# Substitutions in a minibinder against a BLUF domain protein

The starting design was a 72-residue minibinder with three helices, modelled against a BLUF domain-containing protein from Pseudovibrio.

Target sequence: MAVSQLCYRSRIHWPALKHDLEAEMDLTLTRIRRINSRVGVTGALILTDTHIFQLLEGPWTAVKHTFECVLQDRRHSHLTVVHNSAHDHQLFCGAWMQFFDLRKDEIRPSQLTHHLAGAEERLHRDEIMDLFYLLSLTLSEGRITQRVSLM

Starting design: RRLSAIELLLQLLLFRRGKFRPGPYFRRVAKEELRRSEERLRRQARRKGMSPETYERILAAIRRVGDLIRRQ

Predicted complex (target, then binder):
Amino acid sequence: MAVSQLCYRSRIHWPALKHDLEAEMDLTLTRIRRINSRVGVTGALILTDTHIFQLLEGPWTAVKHTFECVLQDRRHSHLTVVHNSAHDHQLFCGAWMQFFDLRKDEIRPSQLTHHLAGAEERLHRDEIMDLFYLLSLTLSEGRITQRVSLM
Amino acid sequence: RRLSAIELLLQLLLFRRGKFRPGPYFRRVAKEELRRSEERLRRQARRKGMSPETYERILAAIRRVGDLIRRQ
């Protein structure tokens, strides 16, 4: 059976946040995981200081349902679909939504932090998909929750 | 210090765009992480019945990042 794969980028919309970003992400992840569990969608979400990258995988009707819920969420804006295709393998099988929080990265000197904040808008769609492909490999062998800093 | 896979990829992609120049330590750690990623891919393909097409797509992603390291 074909697996639909939908990837998109969006900007965090600060004026719509009712709580700090940490609390808002906890609420968002809880909602997404609940929806995904109902419809059989898996995926991953990458959070930076300013952007969200998200990959959804599953049957198209289920992926579409989850995506429509995401579109109604006013806590982000400027959503751009960067990839939408059929696939024969779910990269994030066994996870309703894997979460990768780049904000807790201790490798960012002040200059690198500035460059990261600009890089999200300039990543090519192939580069975004490469990020998700490589992340999927780390999930199968353990968790990527540890932060690494350059010293 | 060690780098997570996503941190390594973001830094390499920023390097590709001229935003950051990796030193010898970063290159060594990045090469090791990429080698481990190929090992993980092979194990995953054996366990999950990954199609040759999907295997090649993921391998190509690893190889693209590796090419960036080698050109420097």

The binder's first helix laid Ile6, Leu10 and Leu13 against a hydrophobic surface formed by the target's Leu102, Leu131 and Leu135, while its Arg16 and Arg17 made salt bridges to target Glu127. The second helix reached target Leu137 and Glu141. The third lay along target Asp130, Tyr133, Leu134 and Leu137, with binder Arg64 paired to Asp130.

All structures and outcomes here came from computational prediction and assessment of the interface, not from measurement. Each trial was compared with the parent, meaning the best design up to that point, and every substitution was in the binder.

## 1. Gly18→Asn and Arg57→Asn

This pair was predicted to bind better than the starting design, and it became the parent. In the third helix, Arg57 had hydrogen-bonded to target His87. Asn57 instead lay against target Tyr133 and hydrogen-bonded to it, a plausible fit for a short amide beside a ring bearing a hydroxyl. Position 18, in the first helix, had no consistent contact before or after.

The binder also moved, bringing its Ala5, Ile6 and Leu9 against target Leu134, Leu131 and Asp130 respectively, while losing some contacts, including Arg17's salt bridge. The gain could not be assigned to either substitution alone.

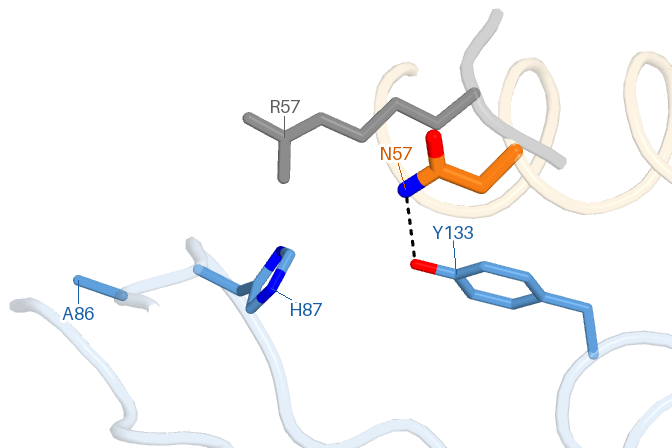
Arg57→Asn near target His87 and Tyr133, with the old side chain in gray, the new one in orange and target residues in blue. Only one of the repeated predictions is pictured each time, with dashes for its possible hydrogen bonds; the description keeps to bonds found in a majority of the models.

## 2. Asn57→Trp and Ile58→Leu

Together these gave a large predicted loss, and the parent was kept. The variant could not be placed reliably on the target. In the parent, Asn57 had engaged target Tyr133 and Ile58 had rested against Tyr133 and Leu137. Tryptophan may have been too bulky, or leucine's different branching may have spoiled the fit.

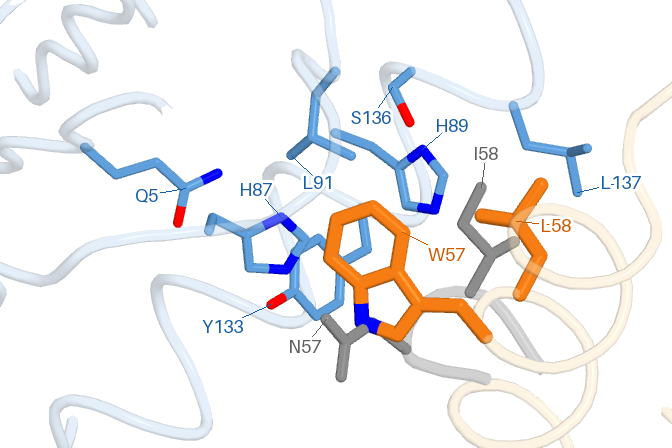
Asn57→Trp and Ile58→Leu with target His87, Tyr133 and Leu137.

## 3. Leu10→Tyr and Lys48→Gln

The variant was predicted to bind better and replaced the parent. Leu10, in the first helix, had touched target Leu102. Tyr10 kept that contact, reached Thr48 and hydrogen-bonded to Glu120. Tyrosine seemed suited to this mixed site, offering a ring to the nonpolar part and a hydroxyl to the carboxylate.

As the binder resettled, its Arg17 regained the salt bridge to target Glu127 and formed hydrogen bonds with Arg122. Loop position 48 made no lasting contact as either residue, so Tyr10 was the likelier contributor, though it was not tested alone.

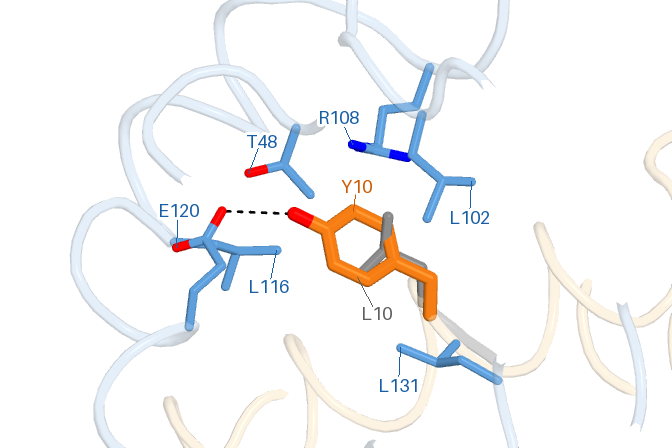
Leu10→Tyr with target Thr48, Leu102 and Glu120.

## 4. Leu13→Phe and Arg16→Gln

The predicted loss was large, and neither substitution was retained. Phe13 preserved leucine's contacts with target Leu123 and Glu127 and added Leu131. One turn along the first helix, however, neutral Gln16 only grazed Glu127, where arginine had made a salt bridge. Losing that charge pair may have outweighed the extra packing, although the larger ring could also have fitted poorly.

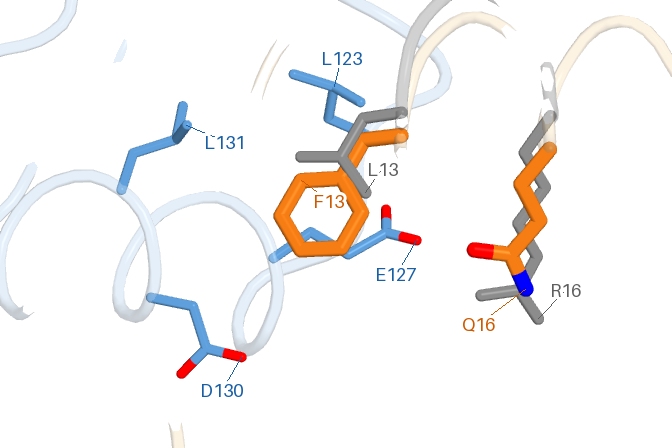
Leu13→Phe and Arg16→Gln with target Leu123, Glu127 and Leu131.

## 5. Ser4→Thr and Leu9→Asp

This variant was predicted to bind far worse and was discarded. No dependable binding arrangement emerged. Ser4, in the loop before the first helix, had only brushed target Phe100, whereas Leu9 had nestled against Asp130, Leu131 and Leu134. Aspartate there would put a negative charge beside another carboxylate and against hydrophobic side chains, making it the more likely culprit.

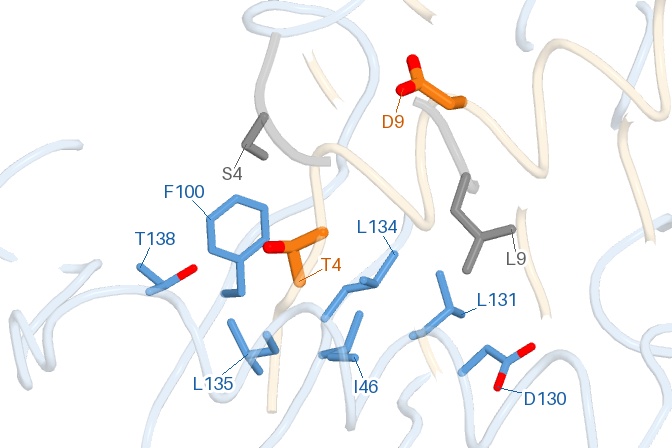
Leu9→Asp and Ser4→Thr laid onto the parent's pose, with target Phe100, Asp130, Leu131 and Leu134.

## 6. Glu7→Ile and Arg64→His

A large predicted loss left the parent in place. In the first helix, Ile7 kept glutamate's contacts with target Phe100 and Ile107 and added Asp105. In the third, His64 lost touch with target Asp130, to which arginine had been salt-bridged. Histidine is shorter and mostly uncharged, so it was probably a poor stand-in. The binder also shifted and traded several packing contacts, which blurred the cause.

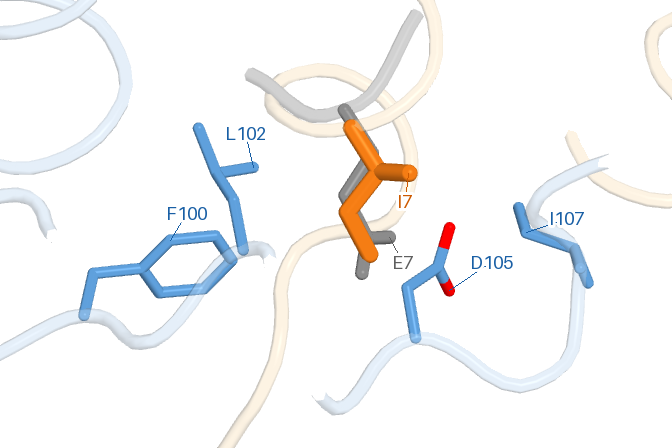
Glu7→Ile with target Phe100, Asp105 and Ile107.

## 7. Leu3→Thr and Asn18→Gln

Predicted binding was essentially unchanged, so the parent stayed. Near the binder's N-terminus, Thr3 touched target Ile107 just as leucine had. Asn18, which by now contacted target Leu116 and hydrogen-bonded to Arg122, gave way to a longer amide that met Leu112 and the backbone of His114. This target loop appeared to offer alternative partners for a polar side chain.

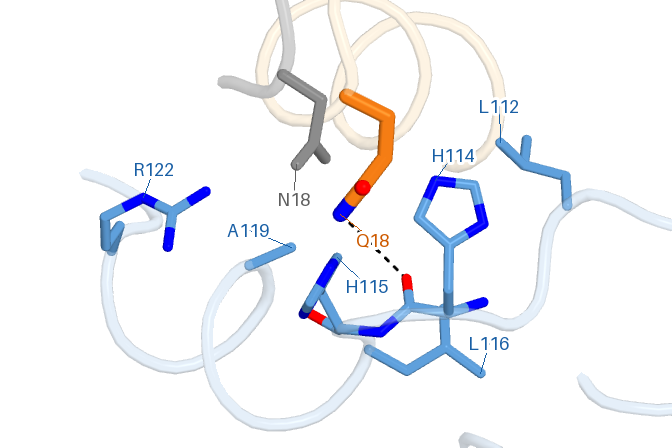
Asn18→Gln with target Leu112, His114, Leu116 and Arg122.

## 8. Ala5→Arg and Arg16→Tyr

These first-helix substitutions were predicted to bind far worse and were dropped. Ala5 had sat against target Leu134, while the long, charged Arg5 lay against Leu137 instead. Tyr16 found no regular partner, forfeiting the salt bridge to target Glu127. A new salt bridge between binder Arg40 and target Glu141 did not rescue the design. As in trial 4, removing Arg16 accompanied a large loss, though again alongside another change.

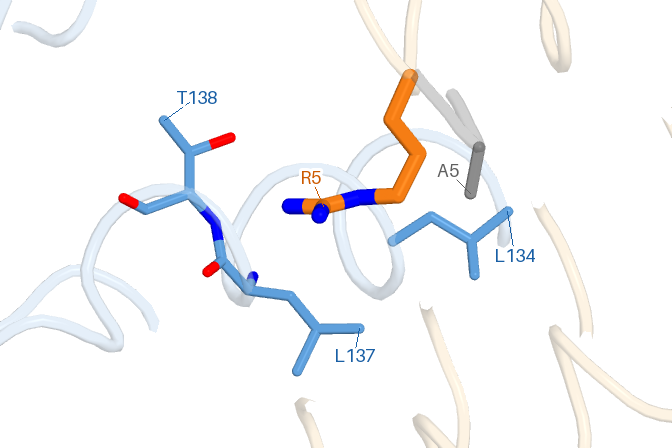
Ala5→Arg with target Leu134, Leu137 and Thr138, the parent laid onto the variant's pose.

## 9. Arg1→Phe and Ala61→Asn

The result was a large predicted loss, and the parent was retained. The variant's position on the target was uncertain. Terminal Arg1 had made only glancing contact with target Glu106 and Ile107. Ala61, in the third helix, had fitted against Asp130, Tyr133 and Leu134, where a larger, polar asparagine may have lacked room.

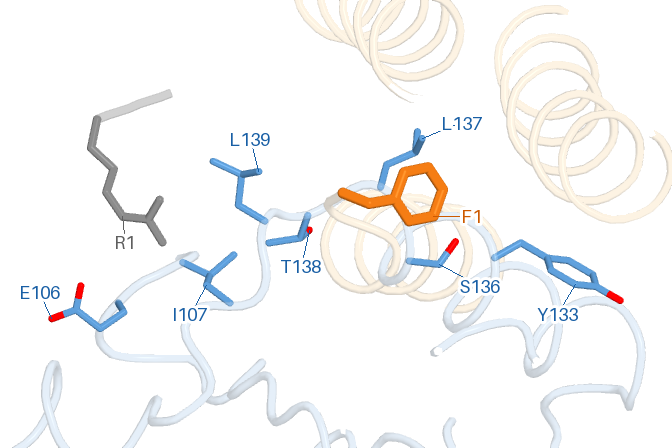
Arg1→Phe laid onto the parent's pose, with target Glu106 and Ile107.

## 10. Leu9→Gln and Ile58→Leu

Binding was predicted to be far worse, and the pair was set aside. The prediction settled on no trustworthy complex. Glutamine put a polar group where Leu9 had met target Leu131 and Leu134, suggesting, with trial 5, that this site favored a hydrophobic residue. Yet Ile58→Leu, beside target Tyr133 and Leu137, had also featured in the loss of trial 2, so either substitution could have been responsible.

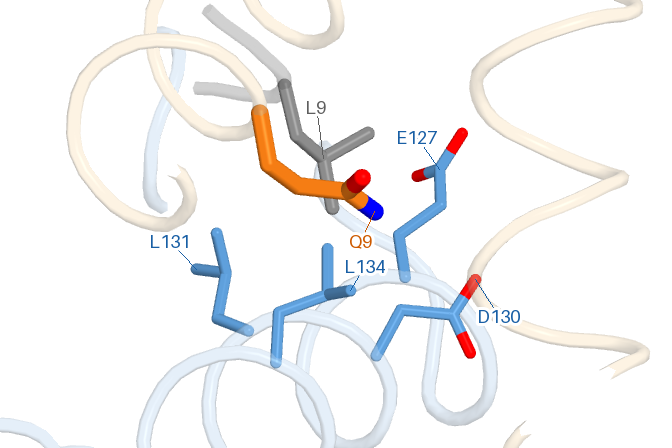
Leu9→Gln with target Asp130, Leu131 and Leu134.

## 11. Arg17→Ala and Arg40→Glu

This pair brought a predicted gain and became the new parent. Arg17 had hydrogen-bonded to target Arg122 and His124 and formed a salt bridge with Glu127, whereas Ala17 simply touched Ala119. In the second helix, Arg40 had rested on target Leu137, and Glu40 moved next to Glu141, a like charge.

The contacts did not explain the gain, since favorable polar interactions disappeared and a potentially repulsive one appeared. Removing a bulky positive side chain near target Arg122 may have helped, but that remained conjecture.

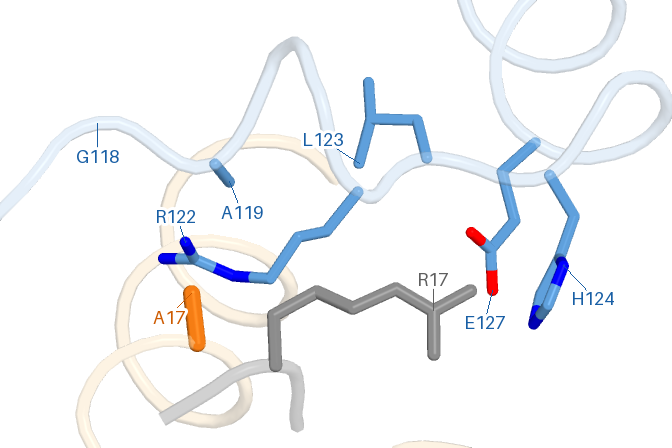
Arg17→Ala with target Ala119, Arg122, His124 and Glu127.

## 12. Leu14→Phe and Phe15→Lys

The variant was predicted to bind far worse, so the parent stood. In the first helix, Phe14 retained leucine's contact with target Leu116 and added Ala119. Phe15 had lain against target Gln111, while Lys15 touched Ile107 and hydrogen-bonded to its backbone. Binder Gln11 lost its own hydrogen bond to that backbone. Lysine may have displaced a useful interaction, or the ring at 14 may have crowded the target loop.

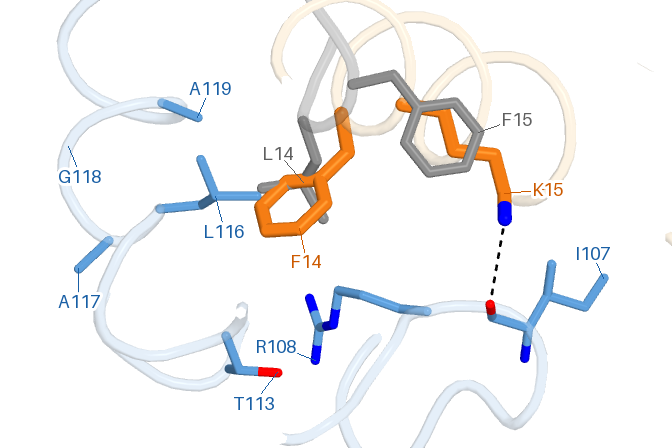
Leu14→Phe and Phe15→Lys with target Ile107, Leu116 and Ala119.

## 13. Glu7→Leu and Phe26→Tyr

A large predicted loss ruled out this pair. Glu7 had lain against target Phe100, whereas Leu7 met Asp105, an unpromising partner for a hydrocarbon. In the second helix, Phe26's faint contact with target Gln111 disappeared with tyrosine. These modest changes did not clearly account for the size of the loss. Still, both hydrophobic replacements of Glu7 had now appeared in much poorer variants.

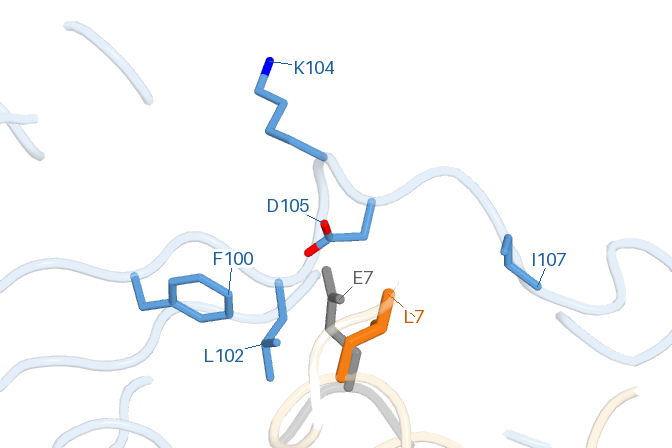
Glu7→Leu with target Phe100 and Asp105.

## 14. Asn57→Leu and Ile62→Leu

These third-helix substitutions were predicted to bind worse and were not kept. Leu57 still lay against target Tyr133 but could not hydrogen-bond to it. Leu62 made firmer contact with target Leu134 than isoleucine had, while binder Gln11 lost its hydrogen bond to the backbone of target Ile107. The outcome was consistent with Asn57's amide contributing something beyond its shape.

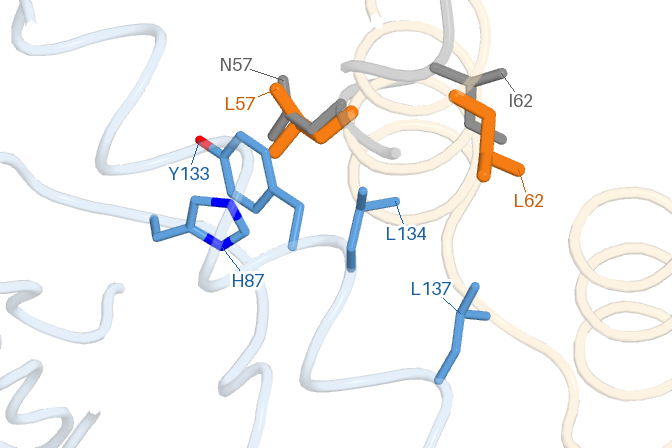
Asn57→Leu and Ile62→Leu with target Tyr133, Leu134 and Leu137.

## 15. Tyr10→Trp and Ile62→Glu

The predicted loss was large, leaving the parent unchanged. The binder could not be positioned with any certainty. Tryptophan lacked the hydroxyl that Tyr10 had offered target Glu120 and needed more space among Thr48, Leu102 and Ile107. Glu62 introduced a charge where isoleucine had lightly touched target Leu134 and Leu137. Either change could have disrupted the interface.

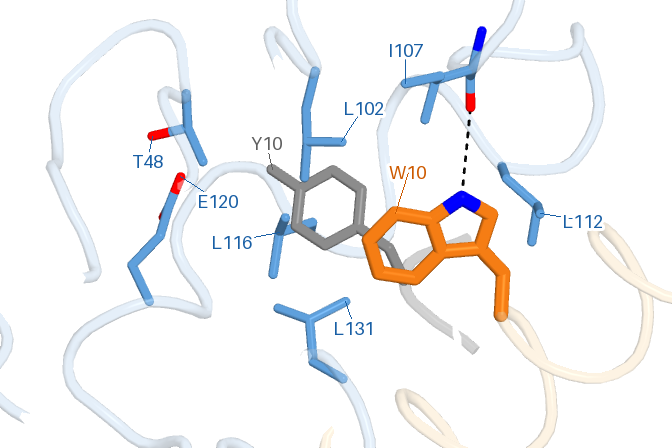
Tyr10→Trp with target Thr48, Leu102, Ile107 and Glu120.

## 16. Phe15→Met and Ser37→Ala

The variant was predicted to bind about as well as the parent, which was kept. Met15 gave up phenylalanine's contact with target Gln111 and only skimmed Leu116. In the second helix, position 37 remained at the fringe of target Leu137. An aromatic ring at 15 therefore seemed dispensable, and its removal alone was unlikely to explain trial 12.

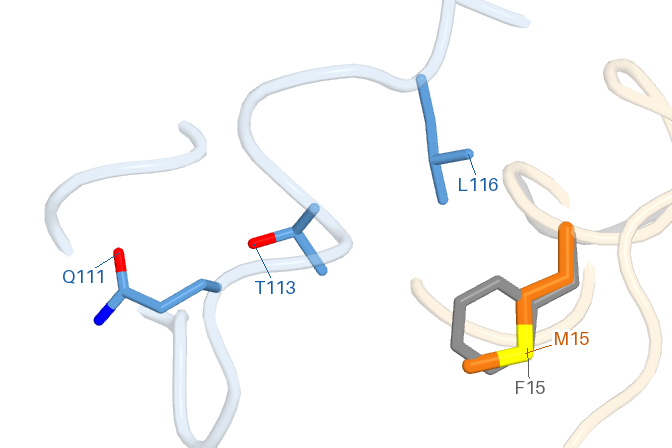
Phe15→Met with target Gln111, Thr113 and Leu116.

## The resulting design

The best design overall came from trial 11 and carried Leu10→Tyr, Arg17→Ala, Gly18→Asn, Arg40→Glu, Lys48→Gln and Arg57→Asn. It was predicted to bind far better than the starting design, with a confidently modelled interface.

Final design: RRLSAIELLYQLLLFRANKFRPGPYFRRVAKEELRRSEEELRRQARRQGMSPETYENILAAIRRVGDLIRRQ

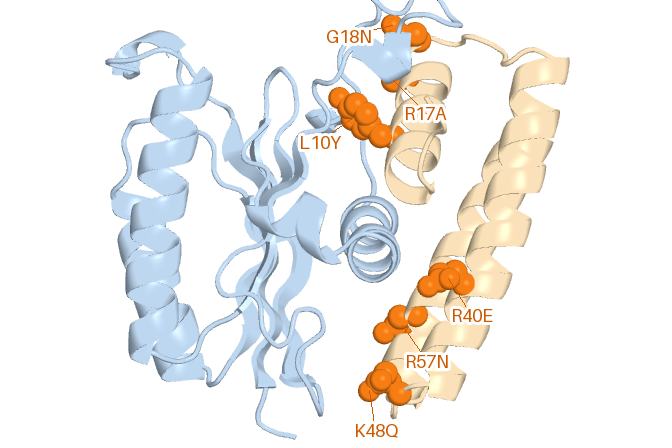
The final complex, with the target in pale blue, the binder in pale orange and side chains that differ from the start as orange spheres.

## What the predictions favored against this target

The first and third helices carried most of the interface. Because substitutions came in pairs, the preferences at individual positions were inferences.

The predictions favored hydrophobic binder residues against the target's Leu131, Leu134, Tyr133 and Leu137: Ile6, Leu9 and Ile58, with small alanines at 5 and 61. Around that core they favored side chains that could both pack and hydrogen-bond, notably Tyr10 toward target Glu120, Asn57 toward Tyr133 and Gln11 toward the backbone of Ile107. Binder Arg16 and Arg64 supplied positive charges for target Glu127 and Asp130. Not every salt bridge was needed, since Arg17 was removed in a variant with a predicted gain. Binder positions 3, 15, 18 and 37 tolerated the modest changes of trials 7 and 16.

The changes to avoid, by these predictions, were polar or charged residues at binder positions 9 and 62, larger side chains at 5 and 61, tryptophan at 10 or 57, and removal of Arg16 or Arg64. Hydrophobic replacements for Glu7, leucine at 58 and phenylalanine at 13 or 14 also appeared only in variants with large predicted losses.